# Mutating a nanobody against a Tat pathway signal sequence domain protein

The target was a Tat pathway signal sequence domain protein from Acetobacteraceae.

Target sequence: MSRLPPLTGLAVALAVALGLNPAAAQQAQFCDGSLVANSAYTNLVPGARGGAQVEYHVLFQNRHAGGQRLGVRVLDITPIGKISFARVQPGFTLTAGSQAKLIMATIQIPSPGAGAPGPAQFLQALKLECRLL

Starting nanobody, numbered sequentially along the chain: QVQLVESGGGLVQAGGSLRLSCAASGYNFTILSTGWFRQAPGKEREGVAAMNDFNGNTLYADSVKGRFTISRDKGKNTVYLQMDSLKPEDTATYYCAALVEGPTGWTSLQWGQGTQVTVSS

Modelled complex:
């Protein structure tokens, strides 16, 4: 019998499959680990107009094992419930080994107390497609 | 279930200073971002300053940049707006607002009731 309990291995594998790092800030993996979100956060955006906007920022890193450039396309953000995003980043490219901080989406919050996904839930809902360039 | 309470408003002469406070209270919450908004009579509400509470980054409207400073006391769940070199056009009701994350990871935008700032010439 291994000294490592099966539950420990299962818990780590489950966190990786969900794009979560058990020790970390909001992290996720995409494209079989070739693209990593190292952090995500939300910003409240001030402006001259009434209302409030929330931006979803993500720091991506290209960790493709073969050292190739990635083209990334945003396929969907569907499983976060009934939320209307005012703007969604359609895609980006990322050179090998580099990082980029991107505004992936913006939402308008129309009323006090209205809900929105947190950074971790946003990353879980984010569906991306990568291609080698 | 977070409540935001503004304080520190009042009447001040042009060129003077005021410090607004926004105290947050409640259970099982994390503040992700805090902002100050203002509304003068007959005008739309406008954003004045915002801070990302995780990393401390700040943003300001052009009309207040260099005069207003947003800051936070993490130990007291309180955000401040230091307003220097005040002008009559800064007269408004000032509201704080916060993005608040609950225990489920869902966020909401919470608003305070507002505090009046009046700048006389």
């Amino acid at each position: 019998m291994s000294r490592l309990p099966p539950l420990t291995g299962l818990a780590v594998a489950l966190a990786v499959a969900l794009g979560l790092n058990p020790a970390a800030a909001q992290q996720a993996q995409f494209c079989d680990g070739s693209l990593v979100a190292n952090s995500a956060y939300t910003n409240l955006v001030p402006g001259a107009r009434g209302g409030a906007q929330v931006e979803y920022h993500v720091l991506f890193q290209n960790r493709h094992a073969g050292g190739q450039r990635l083209g990334v396309r945003v396929l969907d953000i569907t499983p976060i419930g009934k939320i209307s995003f005012a703007r969604v980043q359609p895609g980006f490219t990322l050179t090998a080994g580099s990082q980029a901080k991107l505004i992936m989406a913006t939402i308008q919050i129309p009323s006090p107390g209205a809900g929105a996904p947190g950074p971790a839930q946003f990353l879980q809902a984010l569906k991306l497609e990568c291609r080698l360039l | 279930q977070v409540q935001l309470v503004e304080s520190g408003g009042g009447l001040v002469q042009a060129g003077g200073s005021l410090r607004l406070s926004c105290a947050a209270s409640g259970y099982n919450f994390t503040i992700l971002s805090t902002g100050w908004f203002r509304q003068a009579p007959g005008k739309e509400r406008e954003g004045v300053a915002a801070m990302n509470d995780f990393n401390g980054n700040t943003l300001y409207a052009d009309s207040v940049k260099g005069r207003f400073t947003i800051s936070r006391d993490k130990g007291k769940n309180t955000v401040y707006l230091q307003m220097d070199s005040l002008k009559p056009e800064d007269t408004a009701t000032y509201y704080c607002a916060a993005l608040v994350e609950g225990p489920t990871g869902w966020t909401s935008l919470q608003w305070g009731q507002g505090t009046q700032v009046t700048v006389s010439s």

All complexes were modeled, and the binding outcomes drawn from them are predictions, not measurements.

Round 1. The starting nanobody, the first reference, received T30R in CDR1, F54Y in CDR2 and T107I in CDR3. T30 and F54 had no lasting target contact, while T107 hydrogen-bonded to the backbone of target A116. Predicted affinity was far higher, and this design became the reference. I107 kept the backbone-to-backbone bond and packed against target A116 and P117, Y54 lay against target Y41, and R30 remained free. Added nonpolar contact probably helped, although the mutations were not tested singly.

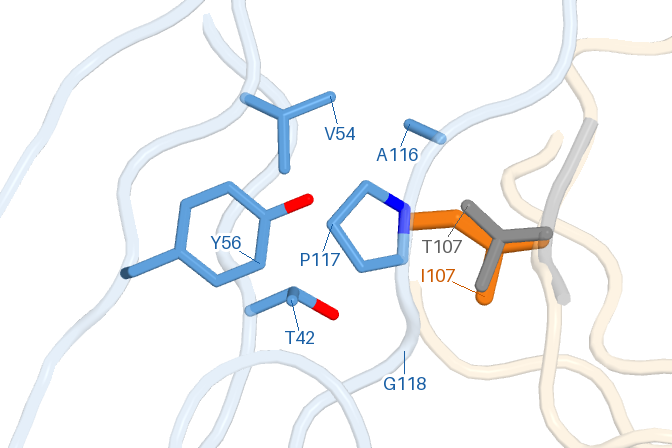
T107I near target T42, V54, Y56 and A116–G118, with the old side chain gray, the new one orange and target residues blue. These views use one predicted model apiece and draw its polar contacts as dashes; the text goes by what most predictions agree on, which may be fewer bonds.

Round 2. G105F replaced a CDR3 glycine whose backbone bonded to that of target G118. The mutant underperformed in silico and was discarded. The bond survived and binder Y54 gained one to the backbone of target A24, but the phenylalanine found no packing partner. The loop may favor glycine's flexibility here.

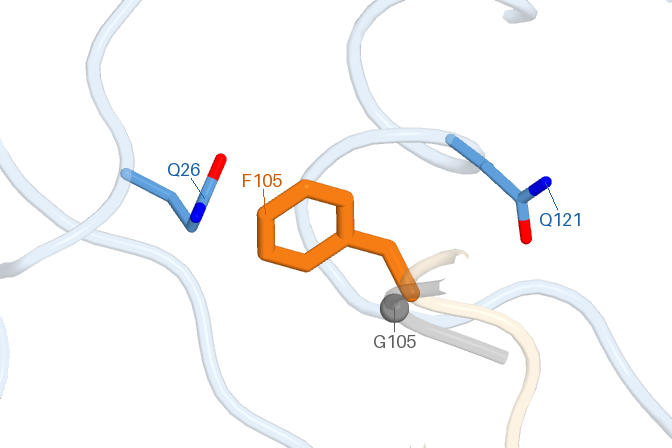
G105F with target Q26 and Q121.

Round 3. R30S shortened a CDR1 side chain that had no steady hold on the target. Predicted affinity was essentially unchanged, and the reference stayed. Serine made no lasting contact either, suggesting that arginine's length and charge mattered little.

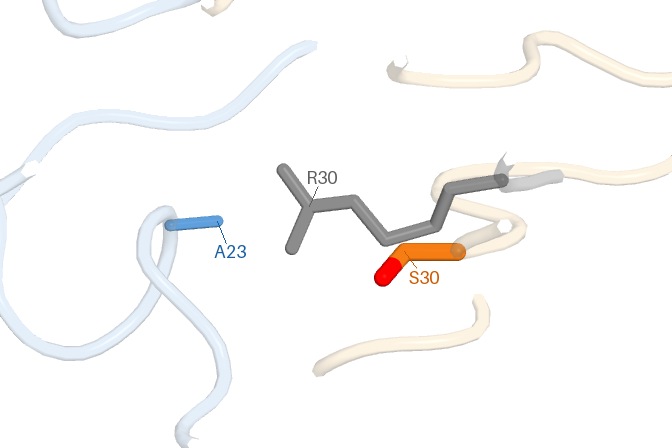
R30S with target A23.

Round 4. R30L, N55Y and I107Y were combined. R30 was free, N55 in CDR2 grazed target Y41, and I107 packed against target A116 and P117. The design was predicted to bind more weakly and was dropped. L30 reached target P22, Y55 met Y41, and Y107 extended to G118 and P119. However, binder Y54 lost target Y41, and binder N52 lost its packing and side-chain bond with target N43. Disturbing CDR2 may have outweighed the gains, but no single mutation could be blamed.

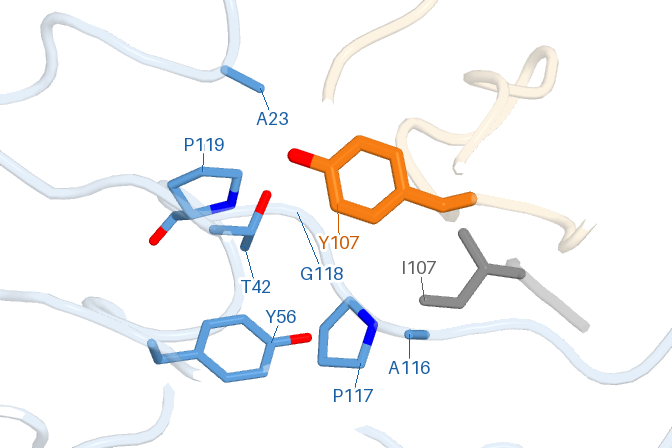
I107Y with target A23, T42, Y56 and A116–P119.

Round 5. L109D put a charge in CDR3 where leucine packed against target L44, A52 and I109 and shared a backbone bond with G113. The mutation was predicted to be harmless but brought no gain, and was not kept. Aspartate retained only the contact with target I109, and CDR2 lost some packing. The position may be exposed enough to tolerate a charge.

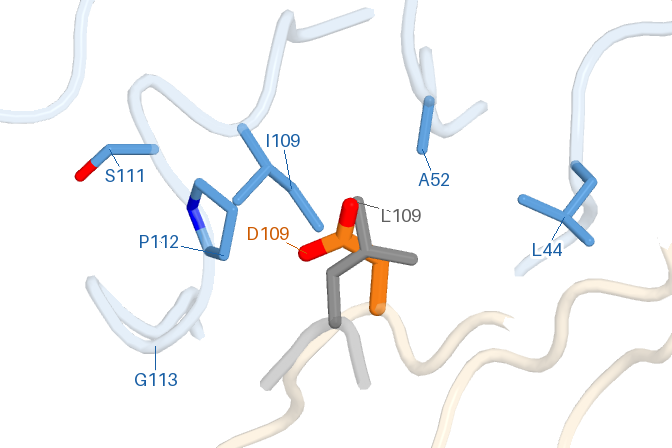
L109D with target L44, A52, I109 and S111–G113.

Round 6. T34P in CDR1 accompanied N52L in CDR2. T34 only brushed target L44, whereas N52 packed against target Y41 and N43 and hydrogen-bonded to N43 and the T42 backbone. The pair performed like the reference in silico and was set aside. P34 stayed peripheral, L52 merely packed against N43, and binder E44 lost its salt bridge to target R49. New contacts may have compensated, including a bond from the backbone of binder D53 to target N43.

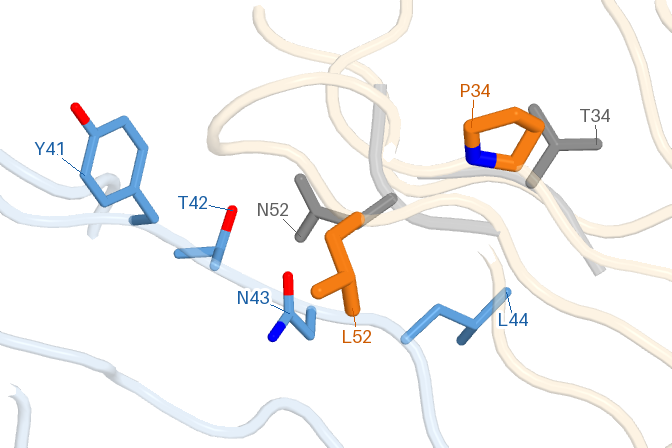
N52L and T34P with target Y41–L44.

Round 7. R30T restored the original threonine in place of the unengaged arginine. The predicted effect was neutral, so R30 stayed. T30 made no steady contact, and the salt bridge from binder E44 to target R49 lapsed without evident cost. The gain in round 1 therefore probably came from F54Y, T107I or both.

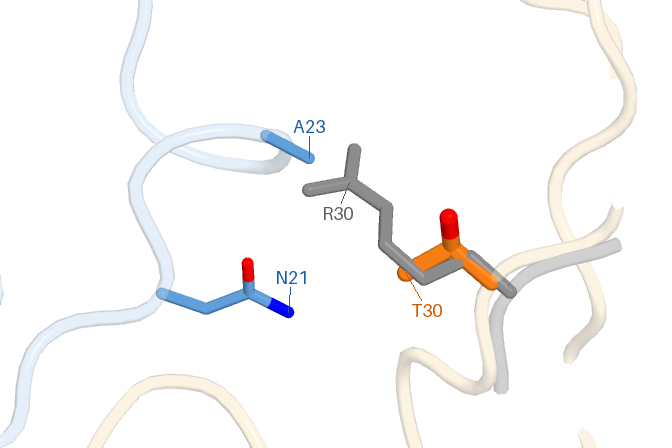
R30T with target N21 and A23.

Round 8. I107L reshaped the side chain resting on target A116 and P117. Predicted affinity held level, and the reference was retained. Leucine preserved these contacts and the backbone bond, and also reached target T42 and G118. Either branched hydrocarbon apparently suited this patch.

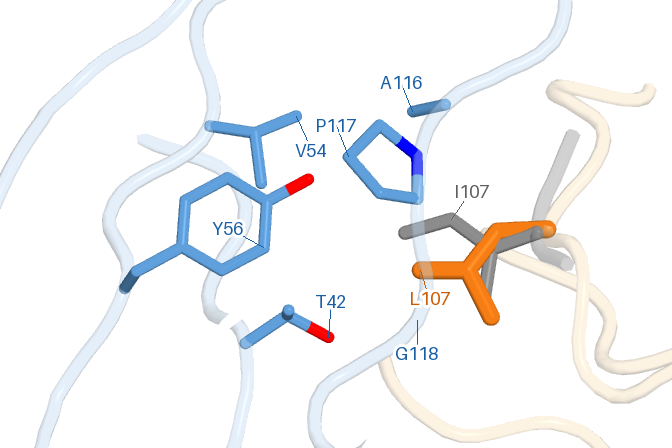
I107L with target T42, V54, Y56 and A116–G118.

Round 9. S33Y, N52S and L109V altered all three CDRs. S33 bonded to the backbone of target L44, N52 bonded to target T42 and N43, and L109 packed against target L44, A52 and I109. The design underperformed badly in silico and was rejected. Its placement was too uncertain for contacts to be read. Since other replacements at binder positions 52 and 109 had been tolerated, crowding by Y33 was a plausible but unproven cause.

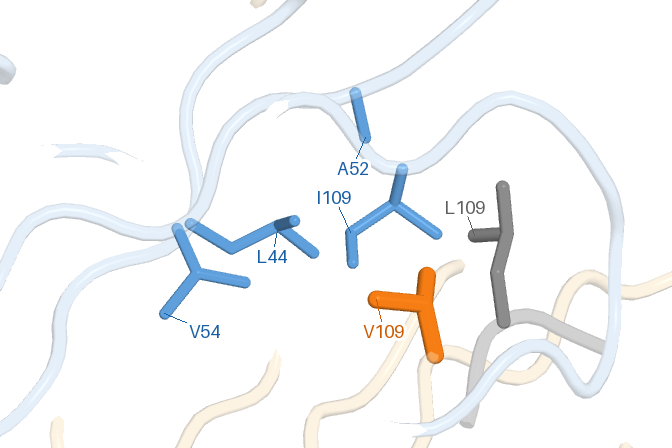
L109V with target L44, A52, V54 and I109.

Round 10. L32T in CDR1 and Y54L in CDR2 replaced residues lying against target P119 and Y41, respectively. Together they were predicted to be harmless, though no improvement, and neither was kept. T32 only skimmed target T42, L54 had no steady partner, and binder I107 traded target P117 for T42. Neither original contact seemed essential.

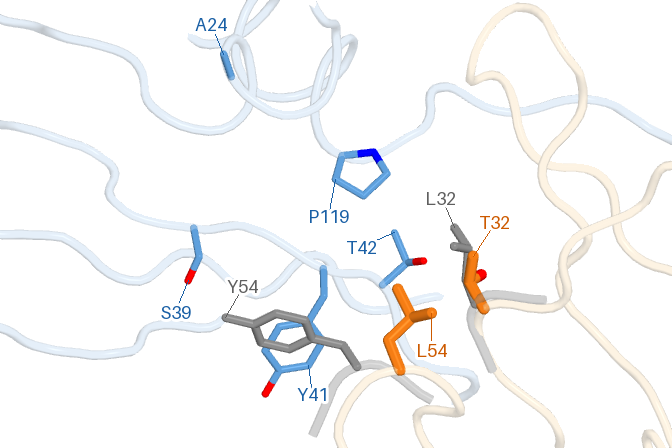
L32T and Y54L with target A24, S39, Y41, T42 and P119.

Round 11. A50K lengthened a CDR2 residue that lightly touched target L44. The predicted effect was strongly negative, and alanine stayed. Lysine bonded to the L44 backbone and binder F37 gained packing on target L44 and P46, but binder N52 lost its contacts with target N43 and the salt bridge to target R49 broke. A long, charged side chain probably fitted poorly in this close, largely nonpolar space.

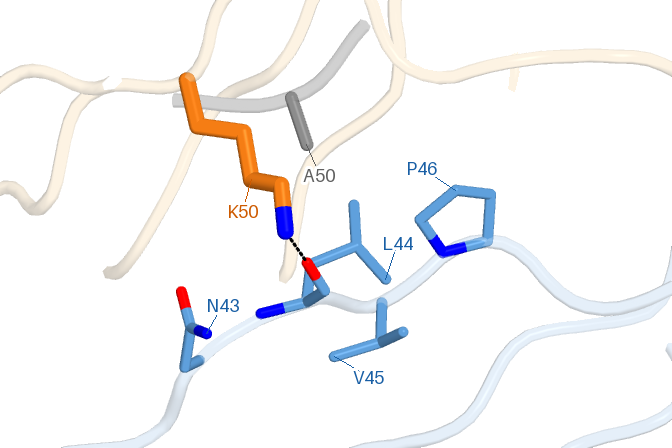
A50K with target N43–P46.

Round 12. R30N, Y54R and L109F were introduced together. R30 had no partner, Y54 rested on target Y41, and L109 on target L44, A52 and I109. Predicted affinity was lower, and the reference stood. N30 stayed free, while F109 kept the leucine's contacts and added a backbone bond to target A114. R54 moved to target A23, and binder N52 lost its packing on target Y41 and N43. A loosened CDR2 may have been responsible, but no mutation was isolated.

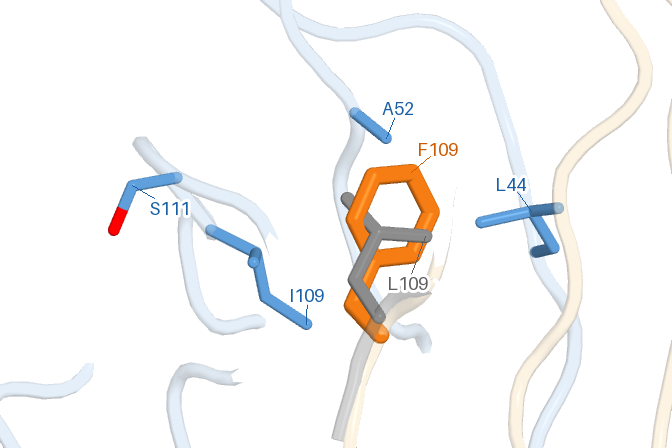
L109F with target L44, A52, I109 and S111.

Round 13. Y54F removed the hydroxyl from the ring touching target Y41, and L99P replaced a CDR3 leucine packed against target L44 and V54. The design was predicted to bind much more weakly and was discarded. F54 kept Y41 and added target A23 and A24, whereas P99 lost target V54. Proline was the likelier cause, since it shortens the side chain and constrains the backbone, although it was not tested alone.

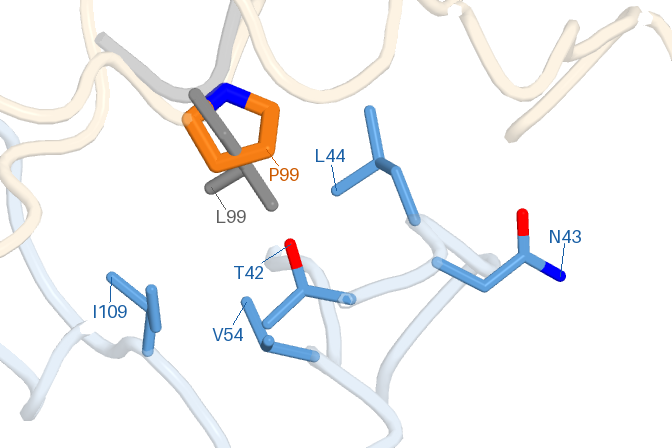
L99P with target T42–L44, V54 and I109.

Round 14. R30I placed a hydrophobic residue where arginine had no lasting contact. The mutant matched the reference in silico and was not adopted. Isoleucine packed against target V16 and G19–P22, to no predicted benefit. This segment near the target's N terminus may be too mobile to reward packing.

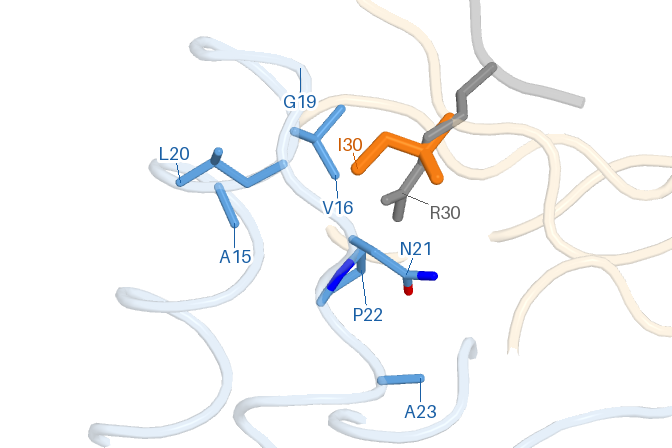
R30I with target A15, V16 and G19–A23.

Round 15. S33N modestly enlarged the CDR1 serine that bonded to the backbone of target L44. The mutation was predicted to be helpful and entered the reference. Asparagine bonded instead to the backbone and side chain of target T42 and packed along T42–L44. Its amide, both donor and acceptor, probably matched this strand better, outweighing the loss of binder N52's packing and the salt bridge to target R49.

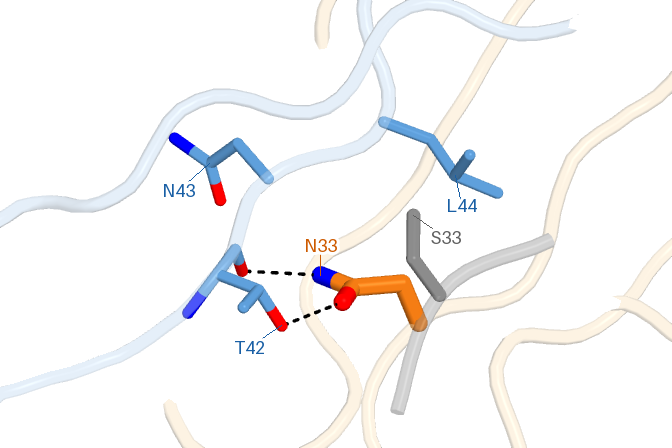
S33N with target T42–L44.

Round 16. G35I added a side chain at a CDR1 position in slight contact with target L44. Predicted affinity barely moved, so glycine stayed. I35 packed against target L44, V45 and P46, but binder N33 lost packing on target T42 and binder F37 lost target A52. The gains and losses may have canceled.

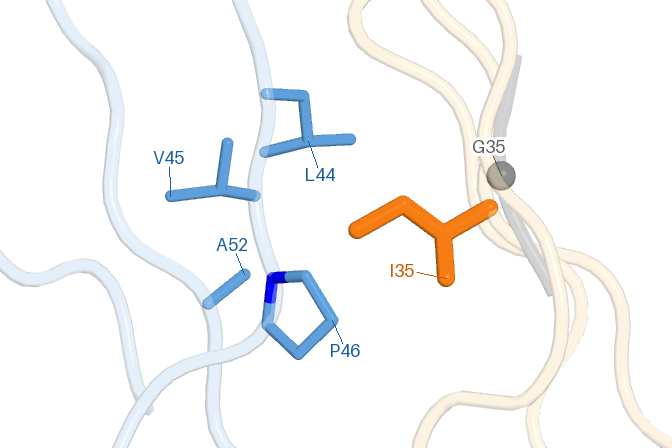
G35I with target L44–P46 and A52.

Round 17. T104S and W106T trimmed CDR3. The backbone of T104 bonded to target Q121, and W106 packed against target I80, I83 and G115–P117. The pair outperformed the reference in silico and was kept. S104 preserved the backbone bond, while T106 retained target G115 and A116 and gained a hydrogen bond to Q121. Binder L99 shifted from target L44 to T42. A small polar residue may have seated the loop better than tryptophan, although the two mutations were not separated.

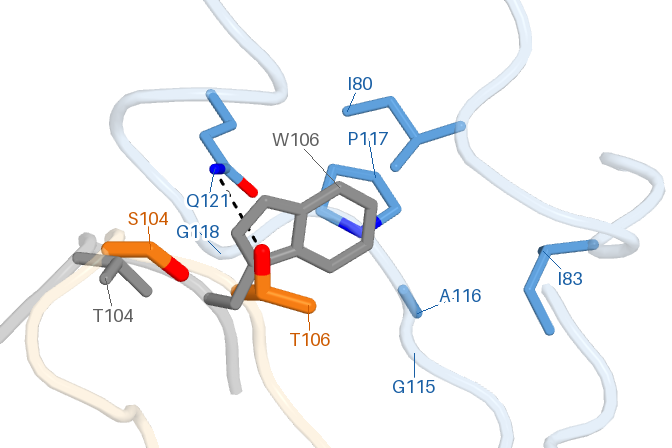
W106T and T104S with target I80, I83, G115–G118 and Q121.

The best design carried T30R, S33N, F54Y, T104S, W106T and T107I, and was predicted to bind far more tightly than the starting nanobody, with a confidently modeled interface.

Final sequence: QVQLVESGGGLVQAGGSLRLSCAASGYNFRILNTGWFRQAPGKEREGVAAMNDYNGNTLYADSVKGRFTISRDKGKNTVYLQMDSLKPEDTATYYCAALVEGPSGTISLQWGQGTQVTVSS

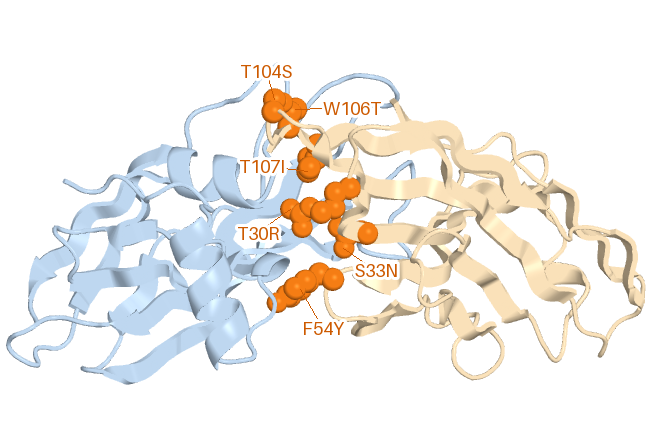
The final complex, with the target pale blue, the binder pale orange and side chains differing from the start as orange spheres.

The predictions favored a binder that gripped two parts of the target. Along the T42–L44 strand, they favored asparagine at binder position 33 for hydrogen bonding, a small residue at 50, and leucine at 99 reaching target V54. Along target G115–Q121, they favored backbone pairing by CDR3, with glycine at 105, isoleucine or leucine at 107, and the small polar pair S104 and T106. Binder position 30 accepted varied side chains, and 109 tolerated aspartate.

The predictions argued against lysine at binder position 50 and phenylalanine at 105. Less certainly, because each came with other mutations, they disfavored tyrosine at 33, proline at 99, and combinations that disturbed CDR2 beside target Y41 and N43. Extra contact alone, as with isoleucine at binder position 30 or 35, did not raise predicted affinity.